# An antibody Fv against a Micromonospora cellulose binding domain-containing protein

The target, possibly a single domain of this Micromonospora protein, has the sequence: MNVLAPGGHRGLGVLGPPRRSPSPPASTCALRFSKDTDWGNGYVATVEIVNTGASALDGWTLTWTWPTGWQQVSSGWSANWSQVGTEVRVTSTPDNRRLAAGGGSTSAGFVGTYSGPNVLPGAFRLNGTVCTTR

The starting antibody Fv, with heavy and light variable domains, is: VH: QVQLKESGPGLVQPSQTLSLTCTVSGFSVTDYEVNWVRQATGRGLEWMGGVLKHGVTFYNSALKSRLTITRDTSKSQVFLKMHSLQSEDTATYYCARDRKYDEDKTTVIDAWGQGTTVTVSS VL: DIQMTQSPASLSASLGETVTIECRASEDIKDYLAWYQQKPGKSPQLLIYNADTLETGVPSRFSGSGSGTQYSLKINSLQSEDVASYFCQHSYGMERTFGGGTKLELK

Computed backbone of the complex, before any changes:
Amino acid sequence: MNVLAPGGHRGLGVLGPPRRSPSPPASTCALRFSKDTDWGNGYVATVEIVNTGASALDGWTLTWTWPTGWQQVSSGWSANWSQVGTEVRVTSTPDNRRLAAGGGSTSAGFVGTYSGPNVLPGAFRLNGTVCTTR
Amino acid sequence: QVQLKESGPGLVQPSQTLSLTCTVSGFSVTDYEVNWVRQATGRGLEWMGGVLKHGVTFYNSALKSRLTITRDTSKSQVFLKMHSLQSEDTATYYCARDRKYDEDKTTVIDAWGQGTTVTVSS
Amino acid sequence: DIQMTQSPASLSASLGETVTIECRASEDIKDYLAWYQQKPGKSPQLLIYNADTLETGVPSRFSGSGSGTQYSLKINSLQSEDVASYFCQHSYGMERTFGGGTKLELK
Repeated sequence: MNVLAPGGHRGLGVLGPPRRSPSPPASTCALRFSKDTDWGNGYVATVEIVNTGASALDGWTLTWTWPTGWQQVSSGWSANWSQVGTEVRVTSTPDNRRLAAGGGSTSAGFVGTYSGPNVLPGAFRLNGTVCTTR
Repeated sequence: QVQLKESGPGLVQPSQTLSLTCTVSGFSVTDYEVNWVRQATGRGLEWMGGVLKHGVTFYNSALKSRLTITRDTSKSQVFLKMHSLQSEDTATYYCARDRKYDEDKTTVIDAWGQGTTVTVSS
Repeated sequence: DIQMTQSPASLSASLGETVTIECRASEDIKDYLAWYQQKPGKSPQLLIYNADTLETGVPSRFSGSGSGTQYSLKINSLQSEDVASYFCQHSYGMERTFGGGTKLELK
């Protein structure tokens, strides 16, 4: 059983001088979200997933949260698509699960619907890691 | 110069299958949506369906059960097949291109073929 | 499906007159409305998109207006090259529907 210290730390002033801040880690993925057509209450879009990291991926999950309650994924292709509430989950297929390091990519597409403003998600996560967007 | 050209048979018998080809030049079918629209003599225009730049198809629900749109991107061609032809299918058939998607503009057709006339006679 | 009712079906007018063609949608189409001109023996051509925006190269004597379920095409100072059939079209939703057309002739 660990001792709960008041103030929350082991107090190793070994690092008494101010620690220099590390550089932000480089992103390991990039995501392009492209709307290809829009008919006023629905649209077709493509997501392009790029592994920009140093390690290959074997199996991937792309997630995002819609900013609104009326944005829905109606159907999709080239991946397994699901949505619960505002959370979208897109998972690899046997054909596209491998993404090579340093630029391996794949694309998936979907039909979306909306009844109010159709706002882009604030972030896209690949295997839990926030991607840059382009 | 953007061009679309329809080709196919001029005369078909009832119950047969219509096969039309739209050959395009001056743009790629992987960049633009292409539609089929028909016009019976003395009647209005009827949108039949289209194929998006990545190959997704949409159809007029009244025609969907007997209509198939496909394409061959390497030959710059879009195809229409319609089964179970009847005299009401006598029309001029156009292929037509949508303007590229722009979030500030509604979808519009900005280029039309000259059309091909199909007569369905018994 | 959204129905488009276009009126009149035919129209005769003199050079220099102003004519108006009406288009009614069975439900709100949110200005997803275009107008096409089809001259005799020719394919249709785009005149107006977004209900009121002229396509490049279209004479300024053409104008579009309306919103919701009611839209109009107006031709000021009619000229002989305006002899044509005119069609409205909505593009709201996955399916598209044209109006029945208006055939414009000179008196």

The target site comprises strand residues K35, D36, T37, V44, T46 and W77, and a loop running through D38, W39, G40 and N41. At the outset, heavy CDR-H2 touches D36, W39, V44 and W77, CDR-H3 lies along K35 to D38, and the light chain meets W39 to N41.

Antibody residues are marked heavy or light and numbered sequentially along each chain; other residues belong to the target. All structures and effects described here are model predictions, untested by experiment. Each mutant is compared with the parent sequence, the best design up to that point.

## Heavy F58N

The heavy F58N change is predicted to hurt binding severely. In the parent sequence, this CDR-H2 phenylalanine rests against target W39. The mutant cannot be placed reliably on the target, but a small polar amide is probably a poor substitute for an aromatic ring beside tryptophan.

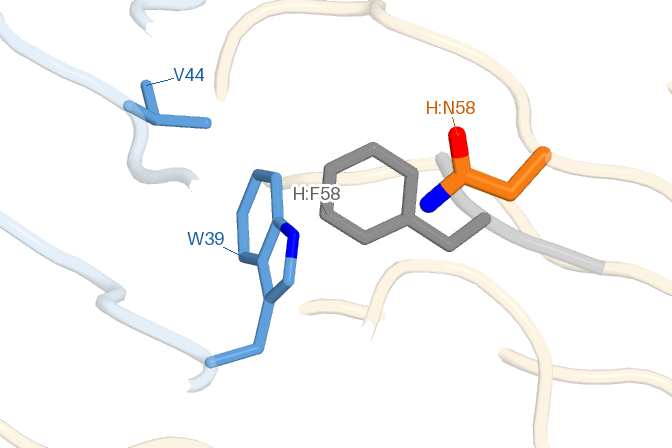
Heavy F58N near target W39 and V44, with the old side chain gray, the new one orange and target residues blue. The close-ups each come from a single predicted structure, whose polar contacts are dashed; the text counts only contacts that most of the models share.

## Heavy Y101H

When heavy Y101H is introduced, the modelled complex is weaker. The CDR-H3 tyrosine lies along target K35 through D38, whereas histidine only grazes D36. Light Y32 gains a hydrogen bond to D38, apparently too little to offset the smaller ring's reduced coverage.

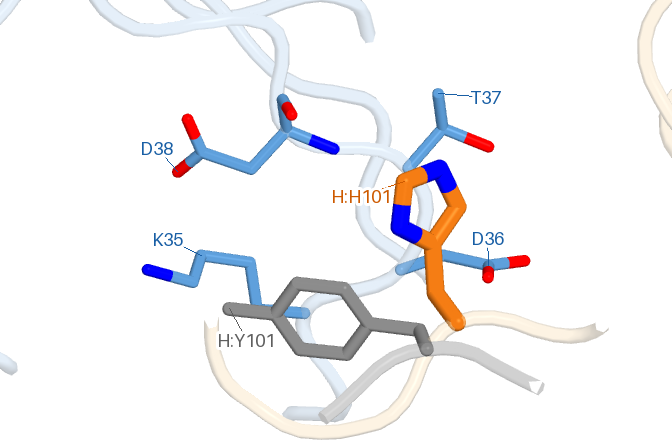
Heavy Y101H with target K35, D36, T37 and D38.

## Light Y32G

Light Y32G lowers predicted affinity sharply. The CDR-L1 tyrosine covers target W39 and G40, and glycine has no side chain to take its place. No dependable binding mode emerges, plausibly because that part of the loop loses its support.

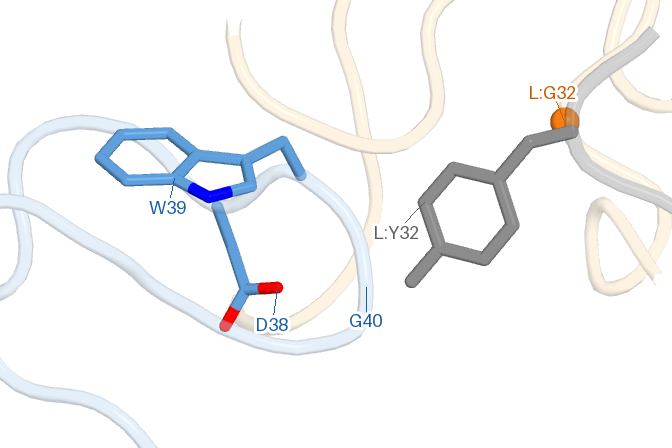
Light Y32G laid onto the parent's pose, with target D38, W39 and G40.

## Light G93Y

Under light G93Y, computed affinity moves steeply downward. This CDR-L3 glycine forms a backbone-to-backbone hydrogen bond with target W39. The mutant's placement is uncertain, though a bulky ring may obstruct the close approach that such a bond requires.

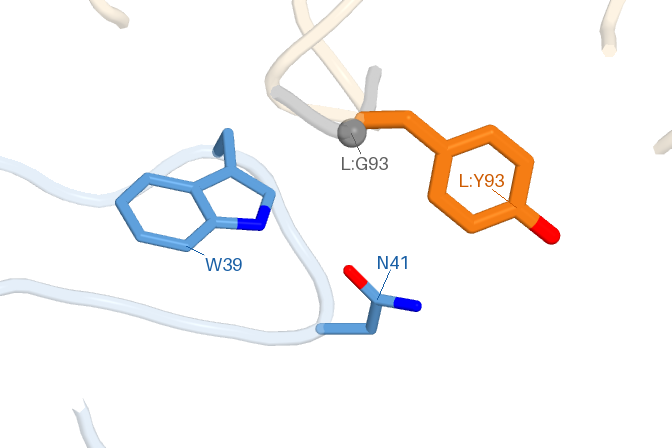
Light G93Y with target W39 and N41.

## Heavy T107P

With heavy T107P, the modelled antibody appears to bind more tightly. Threonine and proline both merely brush target T37 and D38, so the differences lie elsewhere. Heavy E33 and heavy K100 now pack against T37, and heavy D104 gains a backbone hydrogen bond to K35, while heavy Y101 withdraws from D36, T37 and D38.

Proline restricts the backbone and may hold CDR-H3 in a shape better suited to this strand. The edit is carried into the parent sequence.

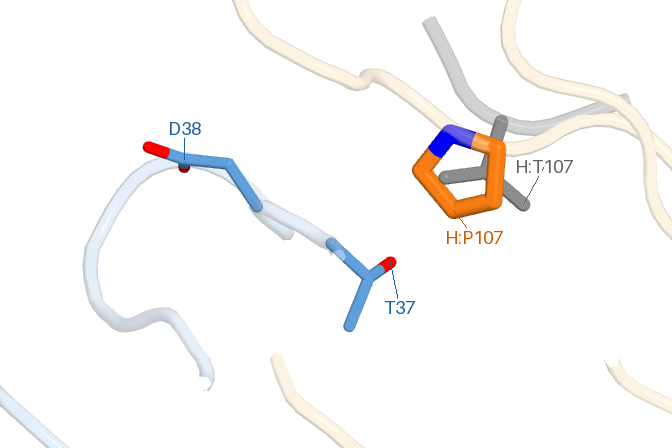
Heavy T107P with target T37 and D38.

## Light G93F

If light G93F is applied to the new parent sequence, binding is expected to drop a long way. Glycine still makes its backbone bond to target W39, while the phenylalanine mutant has no trustworthy docked structure. The similar result with tyrosine suggests that the ring is at fault, with or without a hydroxyl.

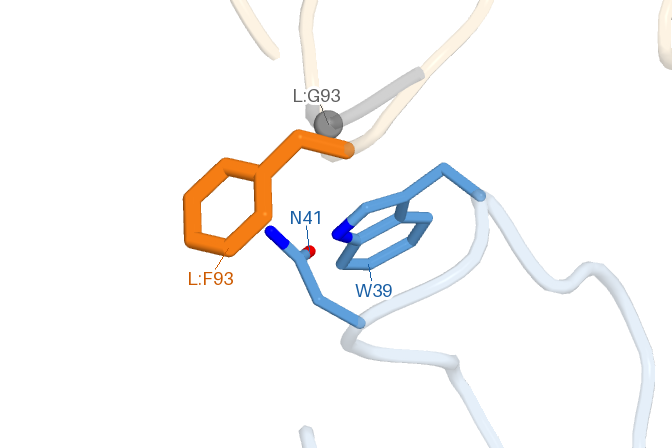
Light G93F laid onto the parent's pose, with target W39 and N41.

## Light G93M

The light G93M change is predicted to hurt binding badly. Again the model cannot settle how the mutant sits. Methionine is flexible and unbranched, so the difficulty beside target W39 seems to extend beyond rigid rings.

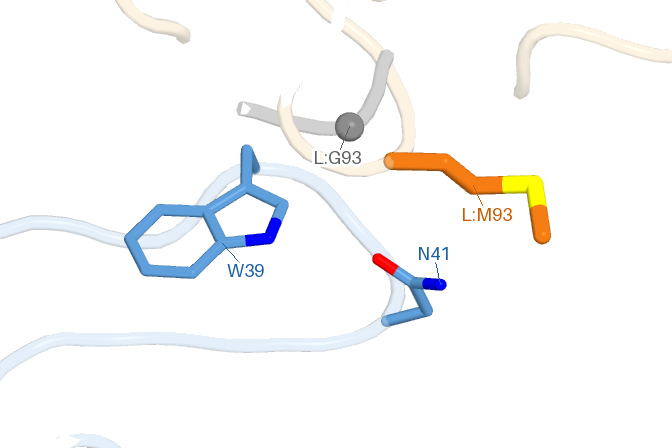
Light G93M with target W39 and N41.

## Light Y92R

When light Y92R is introduced, the predicted complex is much weaker. The CDR-L3 tyrosine packs against target G40 and N41. Arginine keeps the G40 contact and hydrogen-bonds to its backbone, but leaves N41. A broad ring probably fits this stretch of loop better than a flexible, charged chain.

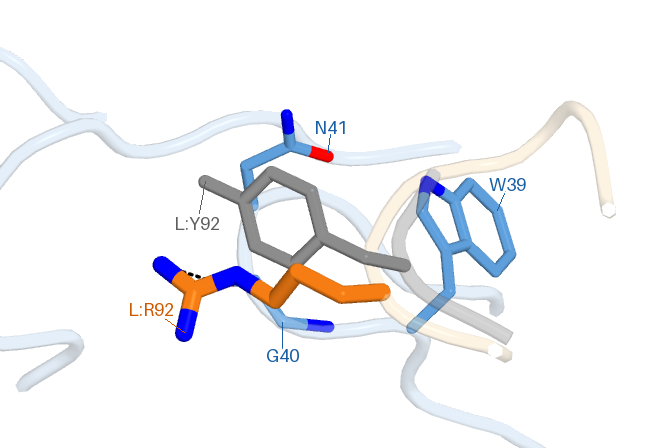
Light Y92R with target W39, G40 and N41.

## Light M94V

Here is what light M94V does in the model: it lowers affinity. Both side chains touch target W39 from CDR-L3, although the shorter, branched valine may mould to the indole less well. The heavy chain also shifts: the E33, K100 and D104 contacts gained with proline disappear, and heavy Y101 lies along K35 to T37. The contacts do not reveal why these changes are linked.

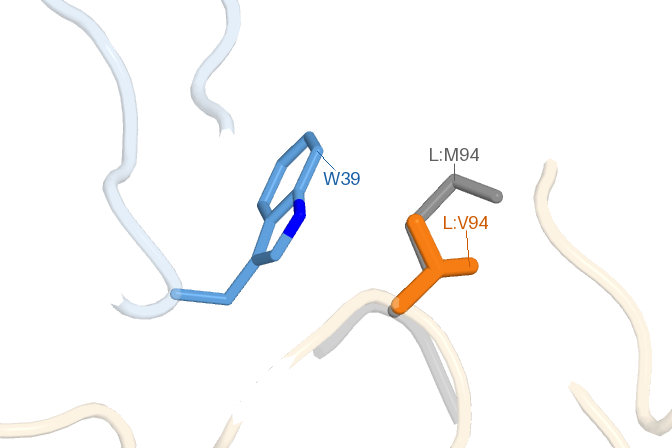
Light M94V with target W39.

## Light G93D

Under light G93D, predicted affinity moves downward. Aspartate preserves the backbone bond to target W39 and adds packing and a hydrogen bond with N41, so the contacts alone do not explain the loss. Stripping water from the carboxylate, or giving up glycine's backbone freedom, may carry a cost. The penalty is milder than with the larger replacements.

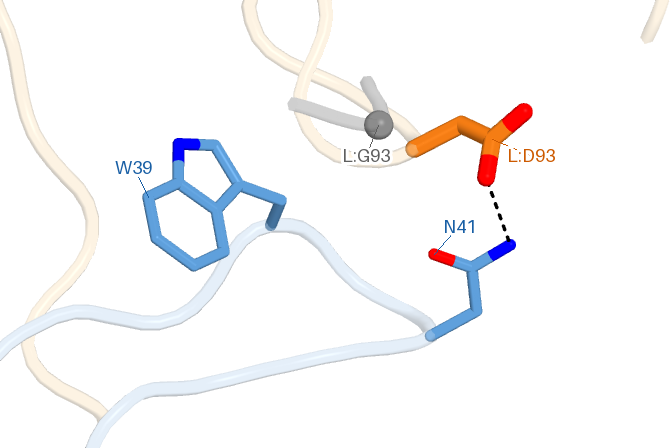
Light G93D with target W39 and N41.

## Heavy K105G

With heavy K105G, the antibody is predicted to bind far less tightly. In the parent sequence, this CDR-H3 lysine stretches along target K35, D36 and T37, and its backbone bonds to that of D38. Glycine retains only the backbone bond. Heavy D104 also loses its bond to K35, and heavy F58 its contact with V44. The lysine likely supplies useful packing, while glycine may loosen the loop.

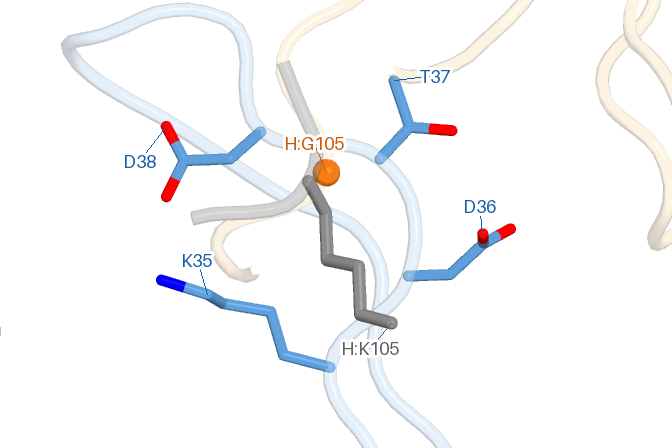
Heavy K105G with target K35, D36, T37 and D38.

## Heavy L52N

If heavy L52N is applied, computed binding falls steeply. The CDR-H2 leucine nestles against target T37 and V44, whereas asparagine scarcely reaches V44. Heavy Y101 returns to the strand as the heavy E33, K100 and D104 contacts vanish. The methyl-bearing target side chains appear to prefer a hydrophobic partner to an amide of similar size.

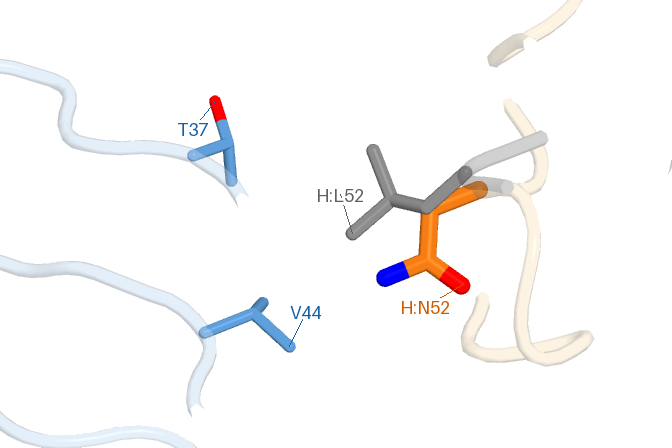
Heavy L52N with target T37 and V44.

## Heavy P107M

The heavy P107M change is predicted to hurt binding. Methionine packs against target T37 more fully than proline does. However, heavy K100 leaves T37, heavy D104 loses its bond to K35 and heavy F58 leaves V44, while heavy Y101 settles along K35 to T37. Loop shape seems to matter more here than direct contact.

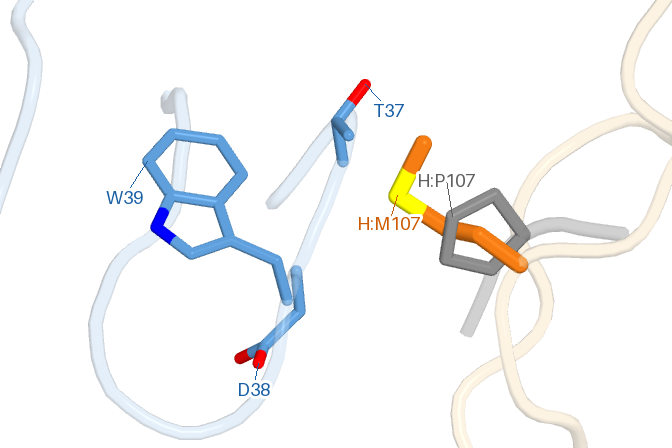
Heavy P107M with target T37, D38 and W39.

## Heavy P107S

When heavy P107S is introduced, the modelled complex is far weaker. Serine makes no lasting contact with the target. Heavy E33 and heavy K100 lose their packing on T37, and heavy F58 on V44, although heavy Y101 gains a hydrogen bond to K35 and packs on K35 and D36. Serine offers neither proline's constraint nor methionine's packing, which may explain the larger loss.

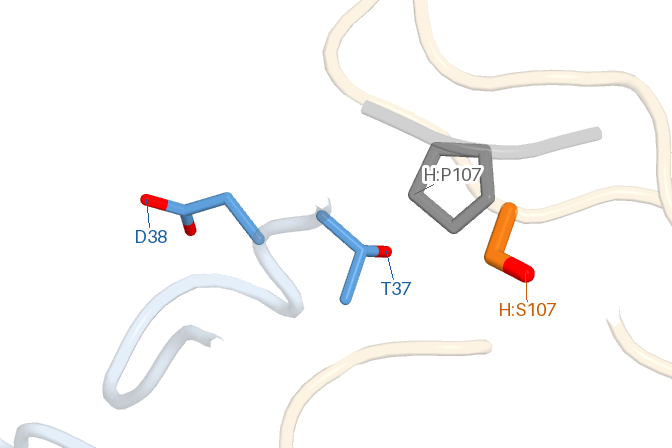
Heavy P107S with target T37 and D38.

## Light Y92M

Light Y92M lowers expected affinity greatly. Like arginine, methionine touches target G40 but not N41, and heavy F58 also slips off V44. Since both a charged and a neutral chain fare poorly, the missing tyrosine ring is the likelier common cause.

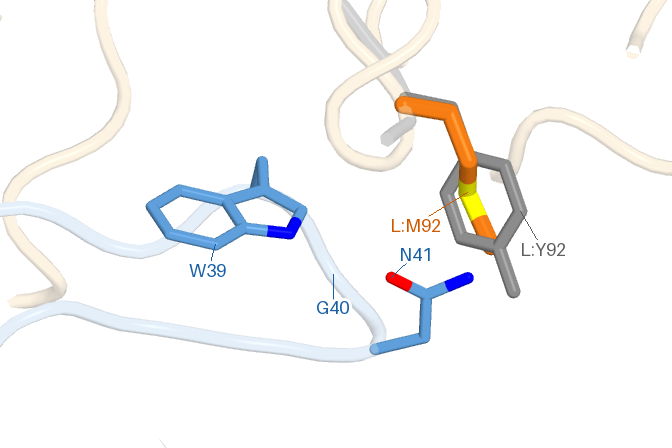
Light Y92M with target W39, G40 and N41.

## Light G93Y with heavy P107 present

Under light G93Y, now on the proline-bearing parent sequence, predicted affinity again moves far downward. This time the model does place the tyrosine: it packs against target N41, and the backbone bond to W39 is gone. This supports the idea that bulk here keeps the two backbones apart.

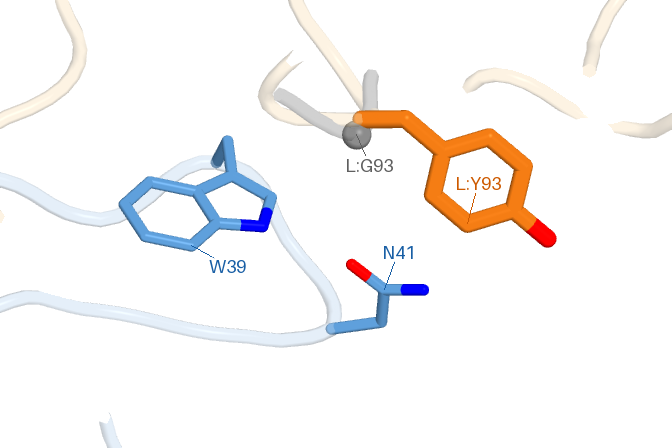
Light G93Y with target W39 and N41.

## Light Y32R

With light Y32R, the antibody appears in the model to bind more tightly. Arginine preserves tyrosine's packing on target W39 and G40, and adds a salt bridge with D38 and a hydrogen bond to its backbone. Unlike glycine, it can still cover the loop, and its positive tip probably helps by pairing with the acid.

Elsewhere, heavy K100 gains a salt bridge with D36 and heavy P107 packs on T37. In exchange, heavy H54 loses its hydrogen bond to D36, heavy F58 leaves V44, and heavy E33 comes close to the like-charged D36. The edit is retained.

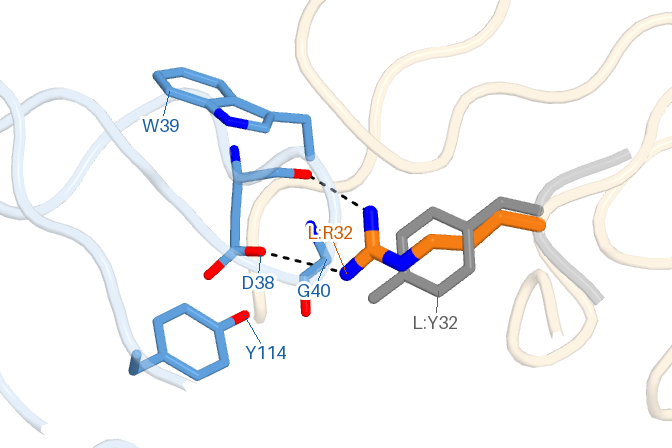
Light Y32R with target D38, W39, G40 and Y114.

## The resulting design

The best design combines heavy T107P and light Y32R. Its interface is modelled with confidence, and it is predicted to bind far better than the starting antibody.

Its sequence is: VH: QVQLKESGPGLVQPSQTLSLTCTVSGFSVTDYEVNWVRQATGRGLEWMGGVLKHGVTFYNSALKSRLTITRDTSKSQVFLKMHSLQSEDTATYYCARDRKYDEDKTPVIDAWGQGTTVTVSS VL: DIQMTQSPASLSASLGETVTIECRASEDIKDRLAWYQQKPGKSPQLLIYNADTLETGVPSRFSGSGSGTQYSLKINSLQSEDVASYFCQHSYGMERTFGGGTKLELK

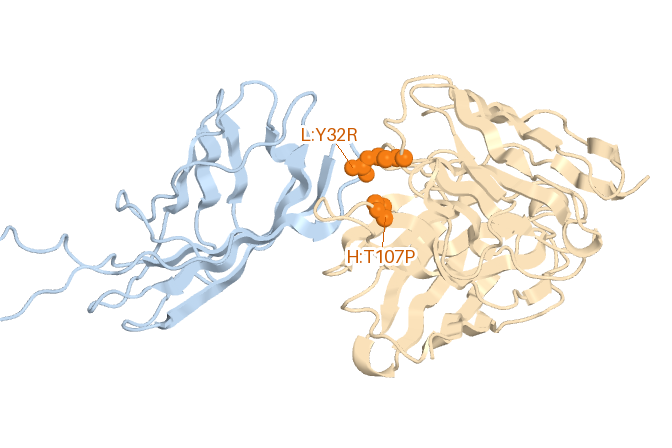
The whole final complex, with the target pale blue, the antibody pale orange and side chains that differ from the start as orange spheres.

## What this target wants from a binder

The predictions favor aromatic and hydrophobic cover around the target's W39 loop: heavy F58 and light M94 against W39, and light Y92 over G40. Light 93 is best left as glycine, its backbone bonded to W39. On the strands, heavy L52 gives V44 a nonpolar partner, while heavy V56 and H54, neither of them varied, meet W77 and T46.

The acidic residues are matched by positive side chains, with light R32 at D38 and heavy K53 and K100 at D36. In CDR-H3, the models prefer the long lysine at heavy 105 and proline at heavy 107, which probably shapes the loop along K35 to D38.

They disfavor bulk at light 93, flexible chains in place of light Y92, polar amides at heavy 52 and 58, and glycine at light 32 or heavy 105. An added hydrogen bond is a poor guide on its own, particularly when packing is lost to make it.